# Shaping a nanobody against a Micromonospora flavin reductase

The target is a flavin reductase from Micromonospora, possibly just one domain of it: MWTCDACGRDWPCPATRATPTDAARRATLIPEFSRITRRAIRDLRGRPGGPDPIAIVRRFLWFLPLTDEEARAVALRLR

The starting nanobody, numbered sequentially along its chain, is: QVQLQESGGGLVQPGGSLRLSCAASGTDSSVKVMGWYRQAPGKERELVASIITESLIIYAESVEGRFTISRDNVKNTLYLQMNSLKPEDTAMYYCRDTLRDSWGQGTQVTVSS

Structure prediction before any mutation:
Amino acid sequence: MWTCDACGRDWPCPATRATPTDAARRATLIPEFSRITRRAIRDLRGRPGGPDPIAIVRRFLWFLPLTDEEARAVALRLR
Amino acid sequence: QVQLQESGGGLVQPGGSLRLSCAASGTDSSVKVMGWYRQAPGKERELVASIITESLIIYAESVEGRFTISRDNVKNTLYLQMNSLKPEDTAMYYCRDTLRDSWGQGTQVTVSS
């Protein structure tokens, strides 16, 4: 389930998105959240009405300031 | 604060090769997400290649198969190996620390007969 247990919103929720603030802390999240993004692309894209892979990348790798071109490239690489 | 210093640009014939280097220096050894971007006259700056993790490396479609990005984590240095260069690759090439949104000054690559 891709929903936050604490607030019932889509995970990552606003509280989670607000947590990392500096570059060093963001860097520590990248390996785990890249794996999460790959799993989410597989789980969410394959469903009727599911979000496109770029939107999934922006949702789960929110802390990376990616352009549309970059987000598309990441989504293709993580498929 | 991080400082980025590019080198390796120059004039090369079509089909030639160049290797760009970007040395990152500063008090923070956590420079992990780095990339190469380029800007041709009259165009916006565009992605060339970026390392998100060691296992997540992205390339612009126009350079895939010809350019290779790599990093030496001990020296904190980013590289771009450019092979099979074309006139359309002519641009100012910039190194970026993506998480800090820090840019180098650029190095000119000119591909011309």
């Amino acid at each position: 389930m891709w929903t936050c247990d604490a607030c019932g919103r889509d995970w990552p929720c606003p509280a989670t998105r607000a947590t990392p603030t500096d570059a060093a802390r963001r860097a520590t999240l990248i390996p785990e959240f890249s794996r999460i993004t790959r799993r989410a692309i597989r789980d969410l894209r394959g469903r009727p009405g599911g979000p496109d892979p770029i939107a999934i990348v922006r949702r789960f790798l929110w802390f990376l300031p990616l352009t549309d071109e970059e987000a598309r490239a990441v989504a293709l690489r993580l498929r | 604060q991080v400082q980025l210093q590019e080198s390796g640009g120059g004039l090369v014939q079509p089909g030639g090769s160049l290797r760009l280097s970007c040395a990152a220096s500063g008090t923070d050894s956590s420079v992990k997400v780095m990339g190469w971007y380029r800007q041709a006259p009259g165009k916006e700056r565009e992605l060339v290649a970026s390392i998100i993790t060691e296992s997540l490396i992205i390339y612009a479609e126009s350079v895939e198969g010809r350019f290779t990005i790599s990093r030496d984590n001990v020296k904190n240095t980013l590289y771009l190996q450019m092979n099979s260069l074309k006139p359309e690759d002519t641009a100012m090439y910039y190194c970026r620390d993506t998480l800090r949104d820090s840019w180098g000054q650029g190095t000119q690559v000119t591909v011309s007969s």

All structures and binding effects described here are predicted by computation, and none is measured.

## Step 1: S30V/S55G/R96N

In the binder, S30 of CDR1 has no lasting contact, S55 of CDR2 grazes the target's R77, and R96 of CDR3 forms a salt bridge with the target's E70. What happens when they become valine, glycine and asparagine?

Computed binding goes down, so the starting design remains the current lead. The variant has no reliable pose to inspect. Asparagine cannot supply the positive charge that pairs with E70, a plausible cost, although the three mutations cannot be judged separately.

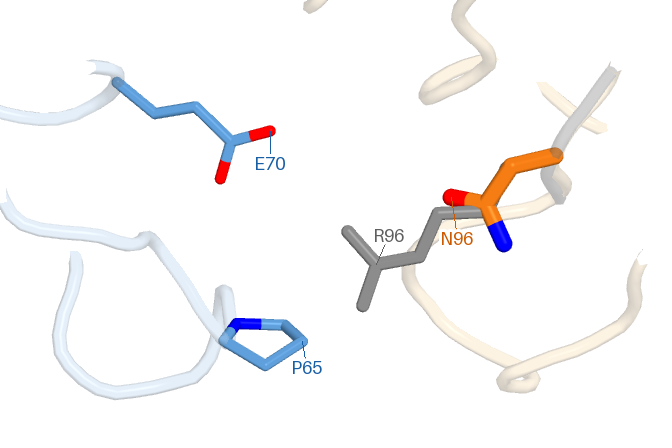
R96N is laid onto the earlier pose near target P65 and E70, with the old side chain gray, the new one orange and target residues blue. The close-ups each come from a single predicted structure, whose polar contacts are dashed; the discussion ignores those that don't recur across predictions.

## Step 2: T98D/L99Y

The binder's T98 rests on P65 in a target loop, while its CDR3 neighbour L99 nestles among the target's A23, R26, A27 and L64. Does this surface suit an aspartate and a tyrosine?

The variant scores below the current lead and is set aside, with its placement uncertain. Aspartate may put negative charge too near the target's E70, or tyrosine may be too bulky for the leucine's space.

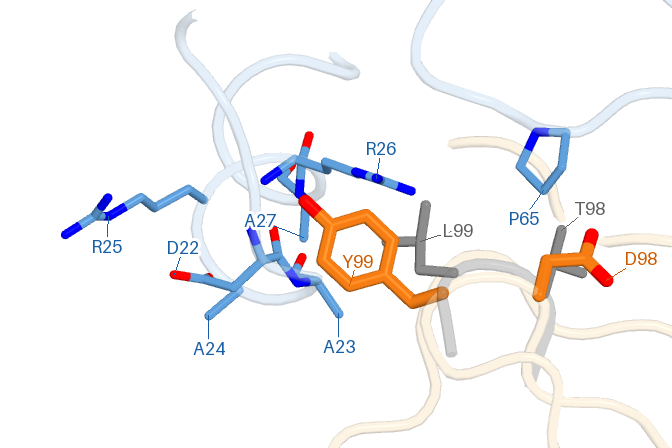
L99Y and T98D are overlaid on the earlier pose, with target A23, R26, A27 and P65 among the residues drawn.

## Step 3: S30R/L56I/R96L

The binder's L56, in CDR2, lies against R77 and L78 on a target helix. It becomes isoleucine, the non-contacting S30 becomes arginine, and R96 exchanges its salt-bridging charge for leucine. How does the combination fare?

It is a poorer predicted binder, and the lead stands. No dependable complex emerges. As in step 1, the charge facing target E70 is gone, but isoleucine's different branching or the added arginine could also matter.

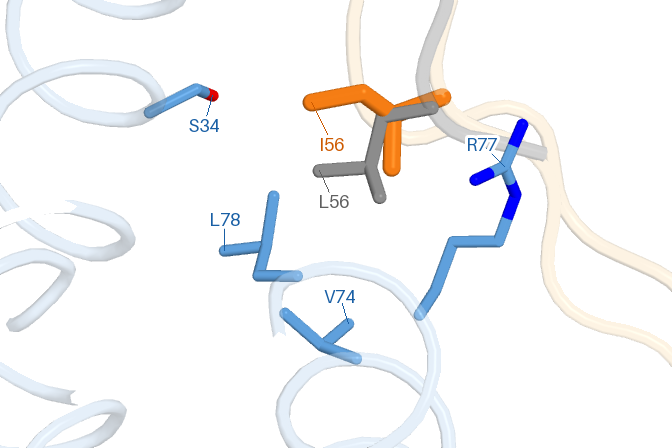
L56I is placed on the earlier pose beside target S34, V74, R77 and L78.

## Step 4: S55G/L99K

Glycine again replaces the binder's S55, which only brushes target R77, and lysine replaces L99 in its niche by target A23, R26, A27 and L64. Can lysine's long carbon chain stand in for leucine?

Computed binding falls, and neither mutation is kept. The model cannot place this variant with confidence. Lysine would bring a positive charge to a largely nonpolar spot next to the target's positive R26, though the glycine may contribute too.

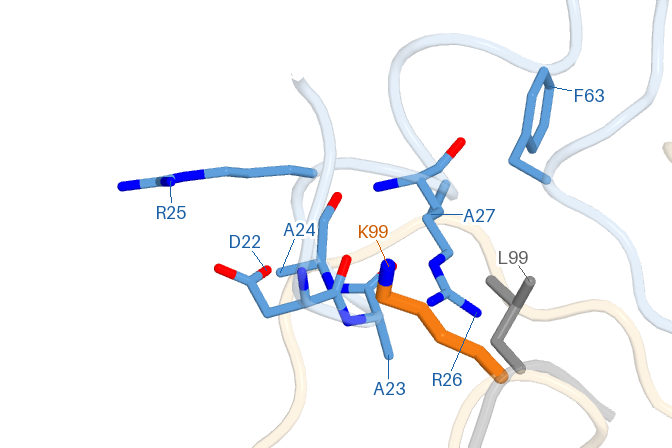
L99K is superimposed on the earlier pose near target A23, R26, A27 and F63.

## Step 5: I58R/L99R

The binder's I58, in CDR2, covers the target's E70, A73 and V74, and L99 sits on the patch around target A27. With acidic E70 nearby, what do two arginines bring?

The pair scores below the current lead and is dropped. Without a trustworthy pose, there is no evidence of a new salt bridge. Both mutations put charge where a hydrophobic side chain covered nonpolar surface, which is a likely penalty.

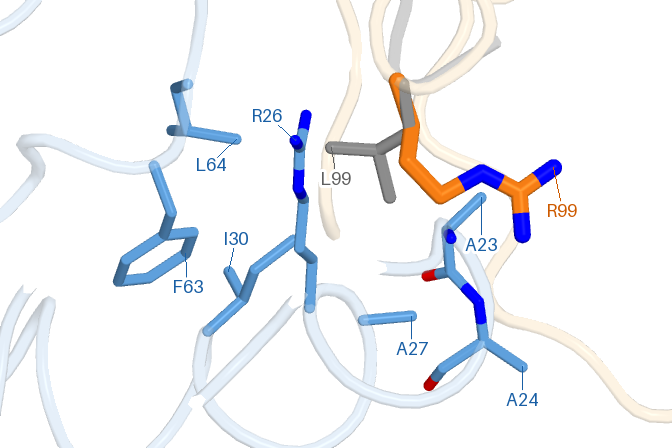
L99R is shown on the earlier pose among target A23, R26, A27, I30 and L64.

## Step 6: L56K

Only the binder's L56 changes here, from a leucine leaning on target R77 and L78 to a lysine. Does the end of this helix welcome a charge?

Lysine makes a poorer predicted binder, so leucine stays. The binding geometry is unresolved, but this time the loss belongs to one mutation. Lysine probably covers L78 less well and may be repelled by R77.

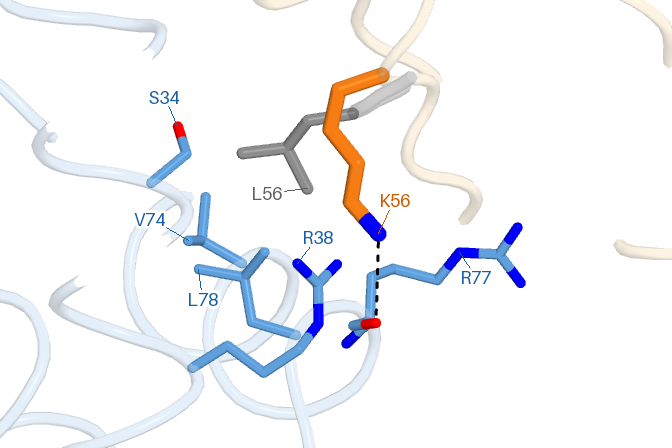
L56K appears with target S34, R38, V74, R77 and L78.

## Step 7: L56Y/I57L/I58F

Three consecutive CDR2 residues of the binder change. L56 contacts target R77 and L78, I57 skims R77, and I58 lies over E70, A73 and V74. What follows from two aromatic rings with a leucine between them?

Computed binding drops, and the lead is unchanged. No convincing pose is found. The rings may be too large to lie snugly along this helix, although no single mutation can be blamed.

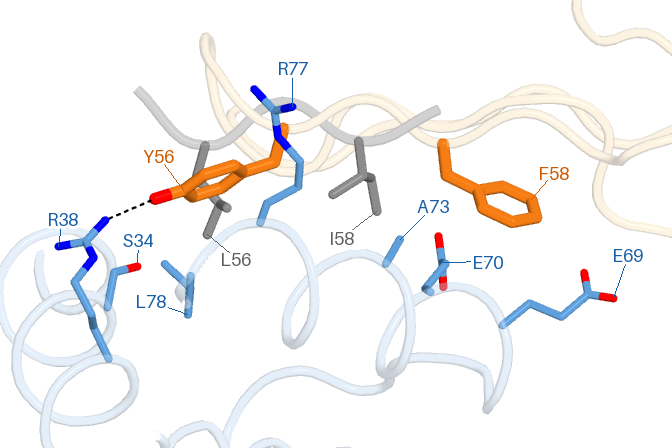
L56Y and I58F are drawn with target residues including E70, A73, R77 and L78.

## Step 8: L56V/R96F

Valine shortens the binder's L56, which meets target R77 and L78, while phenylalanine replaces R96, the partner of target E70. Can these hydrophobic side chains do the same work?

This variant also scores below the current lead and is discarded, its orientation left in doubt. Valine may not reach far enough, and phenylalanine cannot form a salt bridge. Every replacement of R96 so far removes a charge facing E70, though always alongside other changes.

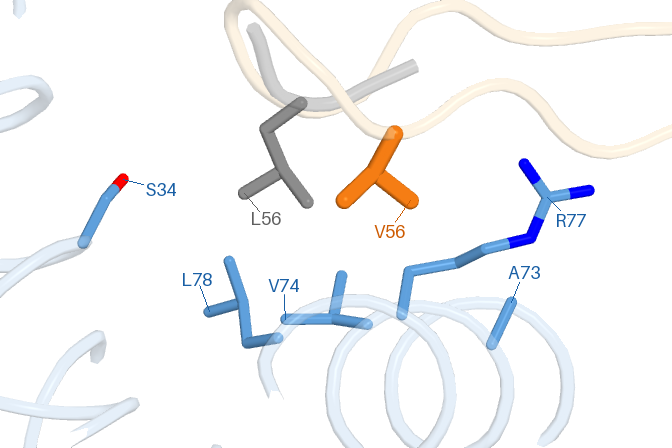
L56V is shown next to target A73, V74, R77 and L78.

## Step 9: T98R

The binder's T98 touches the target's loop at P65. What does a long, positively charged arginine do from this position?

It gives a better predicted binder, and T98R becomes the current lead. R98 forms a salt bridge with target E70 and a hydrogen bond to the backbone of P65, while its own backbone hydrogen-bonds to target R26. Elsewhere, binder D101 pairs with R26 and binder V33 settles on target I30.

There are losses too: R96 gives up its bridge to E70, binder K32 leaves target A27, and binder L47 leaves target E69. The likely advantage is that R98 takes over E70 while also tying CDR3 to the neighbouring loop and helix.

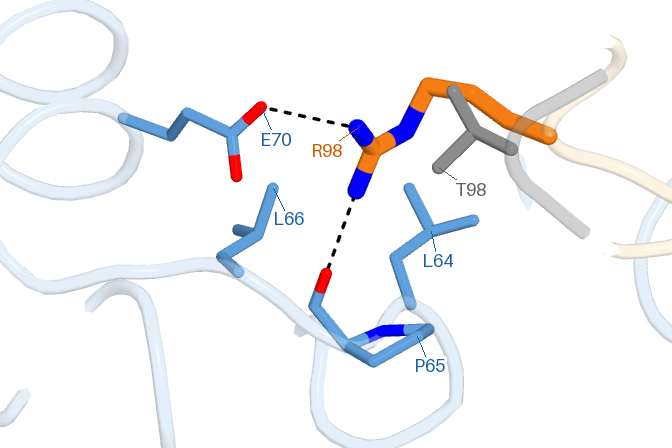
T98R is shown with target L64, P65, L66 and E70.

## Step 10: L99Y

In the new lead, binder L99 sits against target A23, R26 and A27, and its backbone hydrogen-bonds to R26. How does tyrosine fare when introduced alone?

Computed binding falls steeply, and L99 is retained. The variant yields no credible pose. A large ring with a polar tip probably fits this patch badly. Together with the lysine and arginine variants, this suggests a preference for a compact, nonpolar side chain.

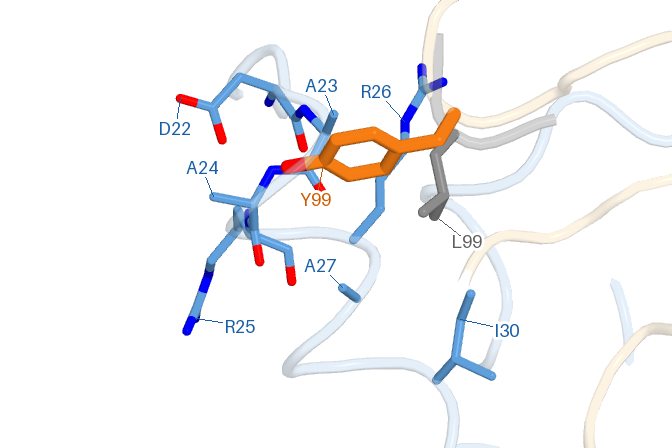
L99Y is laid over the earlier pose beside target A23, R26, A27 and I30.

## Step 11: V33I

The binder's V33, in CDR1, rests on the target's I30. Isoleucine adds one carbon to this hydrophobic contact, but which way does that move the prediction?

The variant scores below the current lead and is not kept. I33 still meets I30, and binder I52 and L56 gain contact with target V74, while L99 slips off target A23. The extra bulk may shift the binder away from its CDR3 foothold, though the contacts alone do not settle it.

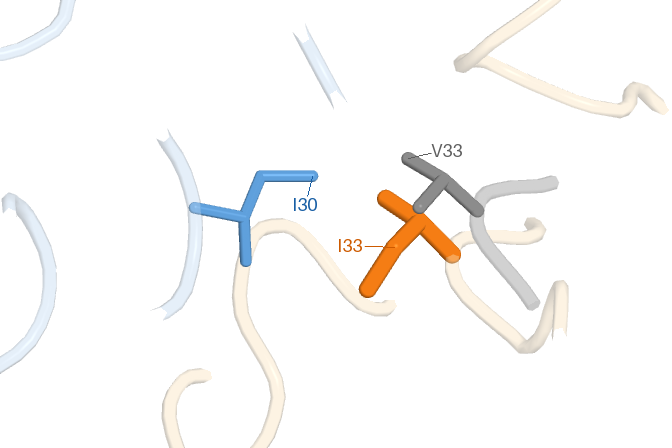
V33I is drawn beside target I30.

## Step 12: L56G/I57L/R100F

Binder L56 lies on target R77 and L78, the backbone of I57 now hydrogen-bonds to R77, and R100 in CDR3 just reaches target A23. What comes of glycine, leucine and phenylalanine at these positions?

The result is a much poorer predicted binder with no well-defined pose, so the lead holds. Glycine removes the whole side chain at 56 and makes the backbone more flexible. It is the natural suspect, although the other mutations may share the cost.

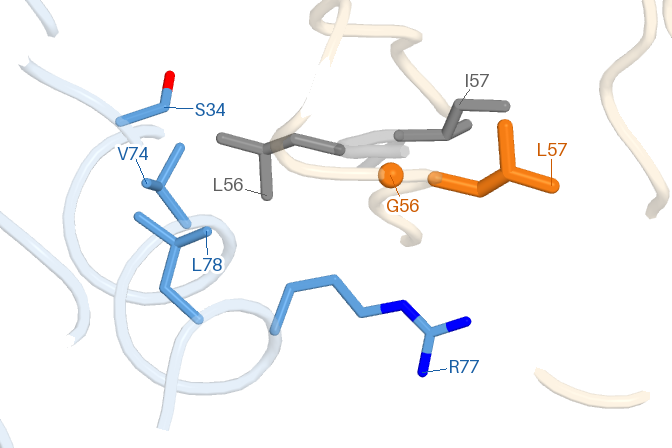
L56G and I57L appear with target S34, V74, R77 and L78.

## Step 13: T53S/R100Y

Both binder residues make only glancing contact, T53 in CDR2 with target I30 and S34, and R100 with target A23. What is the effect of trimming one and making the other aromatic?

Computed binding goes up, and both mutations join the current lead. S53 touches its neighbours as lightly as threonine does, while Y100 lies properly against A23. The backbone hydrogen bond from binder L99 to target R26 disappears. A ring covering the small alanine is a plausible source of the gain, but neither mutation is tested alone.

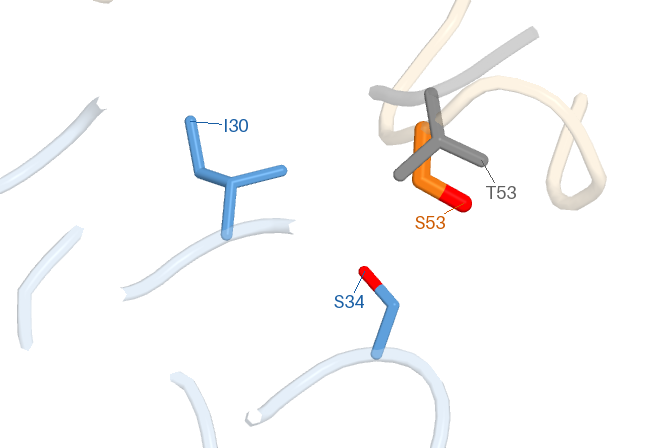
T53S is shown near target I30 and S34.

## Step 14: E54D

The binder's E54, in CDR2, has no persistent partner on the target. Does it matter if the side chain shortens but keeps its charge?

Computed binding is essentially unchanged, and the lead keeps E54. D54 likewise stays clear of the target, and binder L47 regains contact with target E69 to no evident benefit. A conservative change away from the interface probably has little to act on.

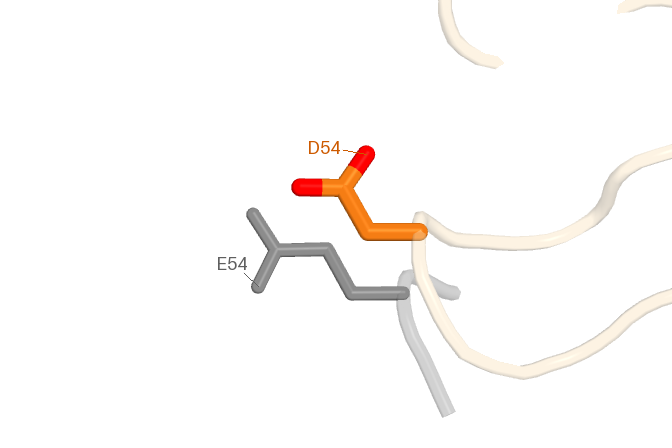
E54D is shown with no target residue close enough to draw.

## Step 15: V31W/S55F

Binder V31, in CDR1, now contacts target A27 and I30, while S55 grazes target R38. What do two large aromatics make of these spots?

They score below the current lead and are left behind. Neither ring finds a steady contact, so the valine's packing goes unreplaced. That loss may outweigh two seemingly helpful changes: binder L99 recovers its backbone hydrogen bond to target R26, and binder E46 no longer sits near the like-charged target E69.

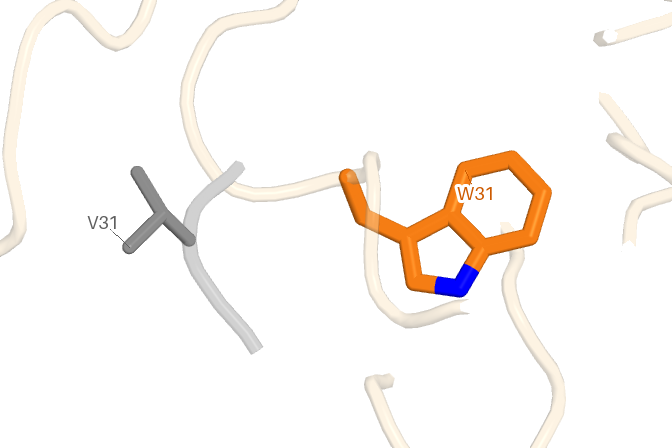
V31W is shown with the old binder laid onto the new pose and no target residue near enough to draw.

## Step 16: V33A/I52F/D101E

In the binder, V33 sits on target I30, I52 in CDR2 lightly touches target I30, L64 and V74, and D101 in CDR3 forms a salt bridge with target R26. What happens when the first shrinks and the other two grow?

This is a better predicted binder, and it takes over as the current lead. F52 presses against the target's L64 and L66, while A33 only brushes I30. E101 keeps the R26 bridge and also reaches target P65, and binder L56 adds contact with target V74. The ring probably fills a loosely occupied hydrophobic space, perhaps with room made by alanine, but the credit belongs to the set.

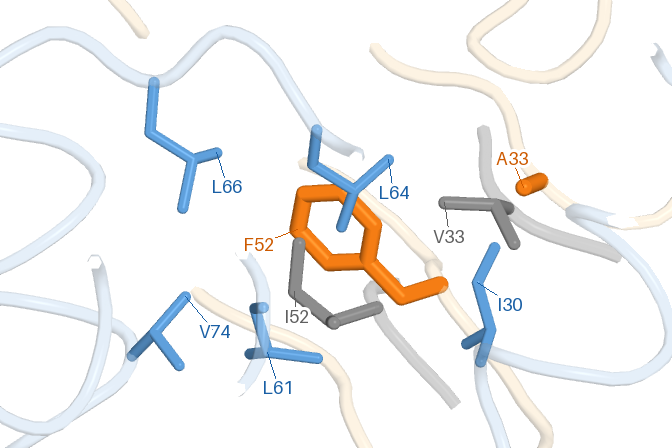
I52F and V33A are drawn with target I30, L61, L64, L66 and V74.

## Step 17: L56Q

Binder L56 now spans the target's V74, R77 and L78. Glutamine is similar in size and uncharged, but polar. Can it fill the same role?

Computed binding goes down sharply, so leucine remains. Q56 touches target S34 and L78 but lets go of V74 and R77. Binder F52 moves from target L66 to V74, and L99 loses its packing on target R26. New contacts from binder A33 to target I30 and binder I58 to target R77 evidently do not compensate. As with lysine, a polar tip seems ill suited to this nonpolar patch.

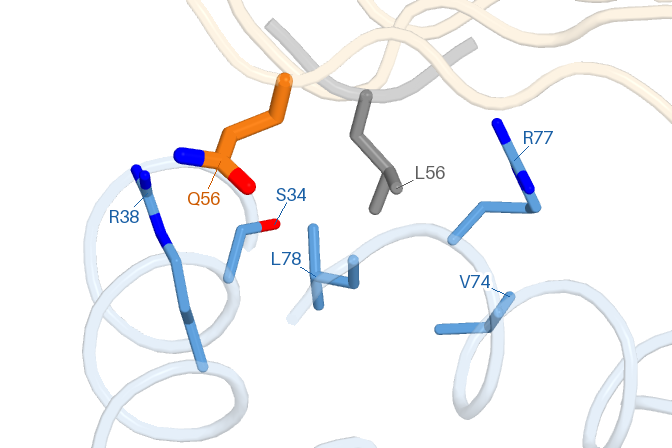
L56Q appears with target S34, R38, V74, R77 and L78.

## What this target wants from a binder

The best design overall comes from step 16 and carries V33A/I52F/T53S/T98R/R100Y/D101E. It is a far better predicted binder than the starting nanobody, with a confidently modelled interface.

Its sequence is: QVQLQESGGGLVQPGGSLRLSCAASGTDSSVKAMGWYRQAPGKERELVASIFSESLIIYAESVEGRFTISRDNVKNTLYLQMNSLKPEDTAMYYCRDRLYESWGQGTQVTVSS

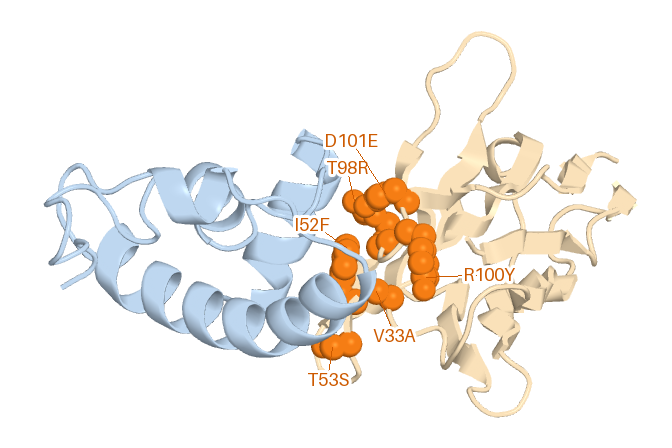
The whole final complex has the target in pale blue, the binder in pale orange and the side chains that differ from the start as orange spheres.

The predictions favor a positive partner for the target's E70, best supplied here by binder R98, which also hydrogen-bonds to the backbone of target P65. The binder's framework supports this site, with Y37 hydrogen-bonding to E70 and L47 lying against it. An acidic residue at binder position 101 answers the target's R26.

Around those charges, the predictions favor well-fitted hydrophobic side chains. Binder L56 covers target V74, R77 and L78, binder I58 covers A73 and V74, and binder L99 covers A23, R26 and A27. Aromatics appear useful at 52, against target L64 and L66, and at 100, against A23, although each arrives with other mutations.

The clearest things to avoid are lysine or glutamine at binder position 56, tyrosine at 99 and isoleucine at 33, each of which lowers computed binding on its own. Combined mutations also caution against positive charge at 58 or 99 and large rings at 31 or 55. Added bulk seems to pay only where the target has a matching surface within reach.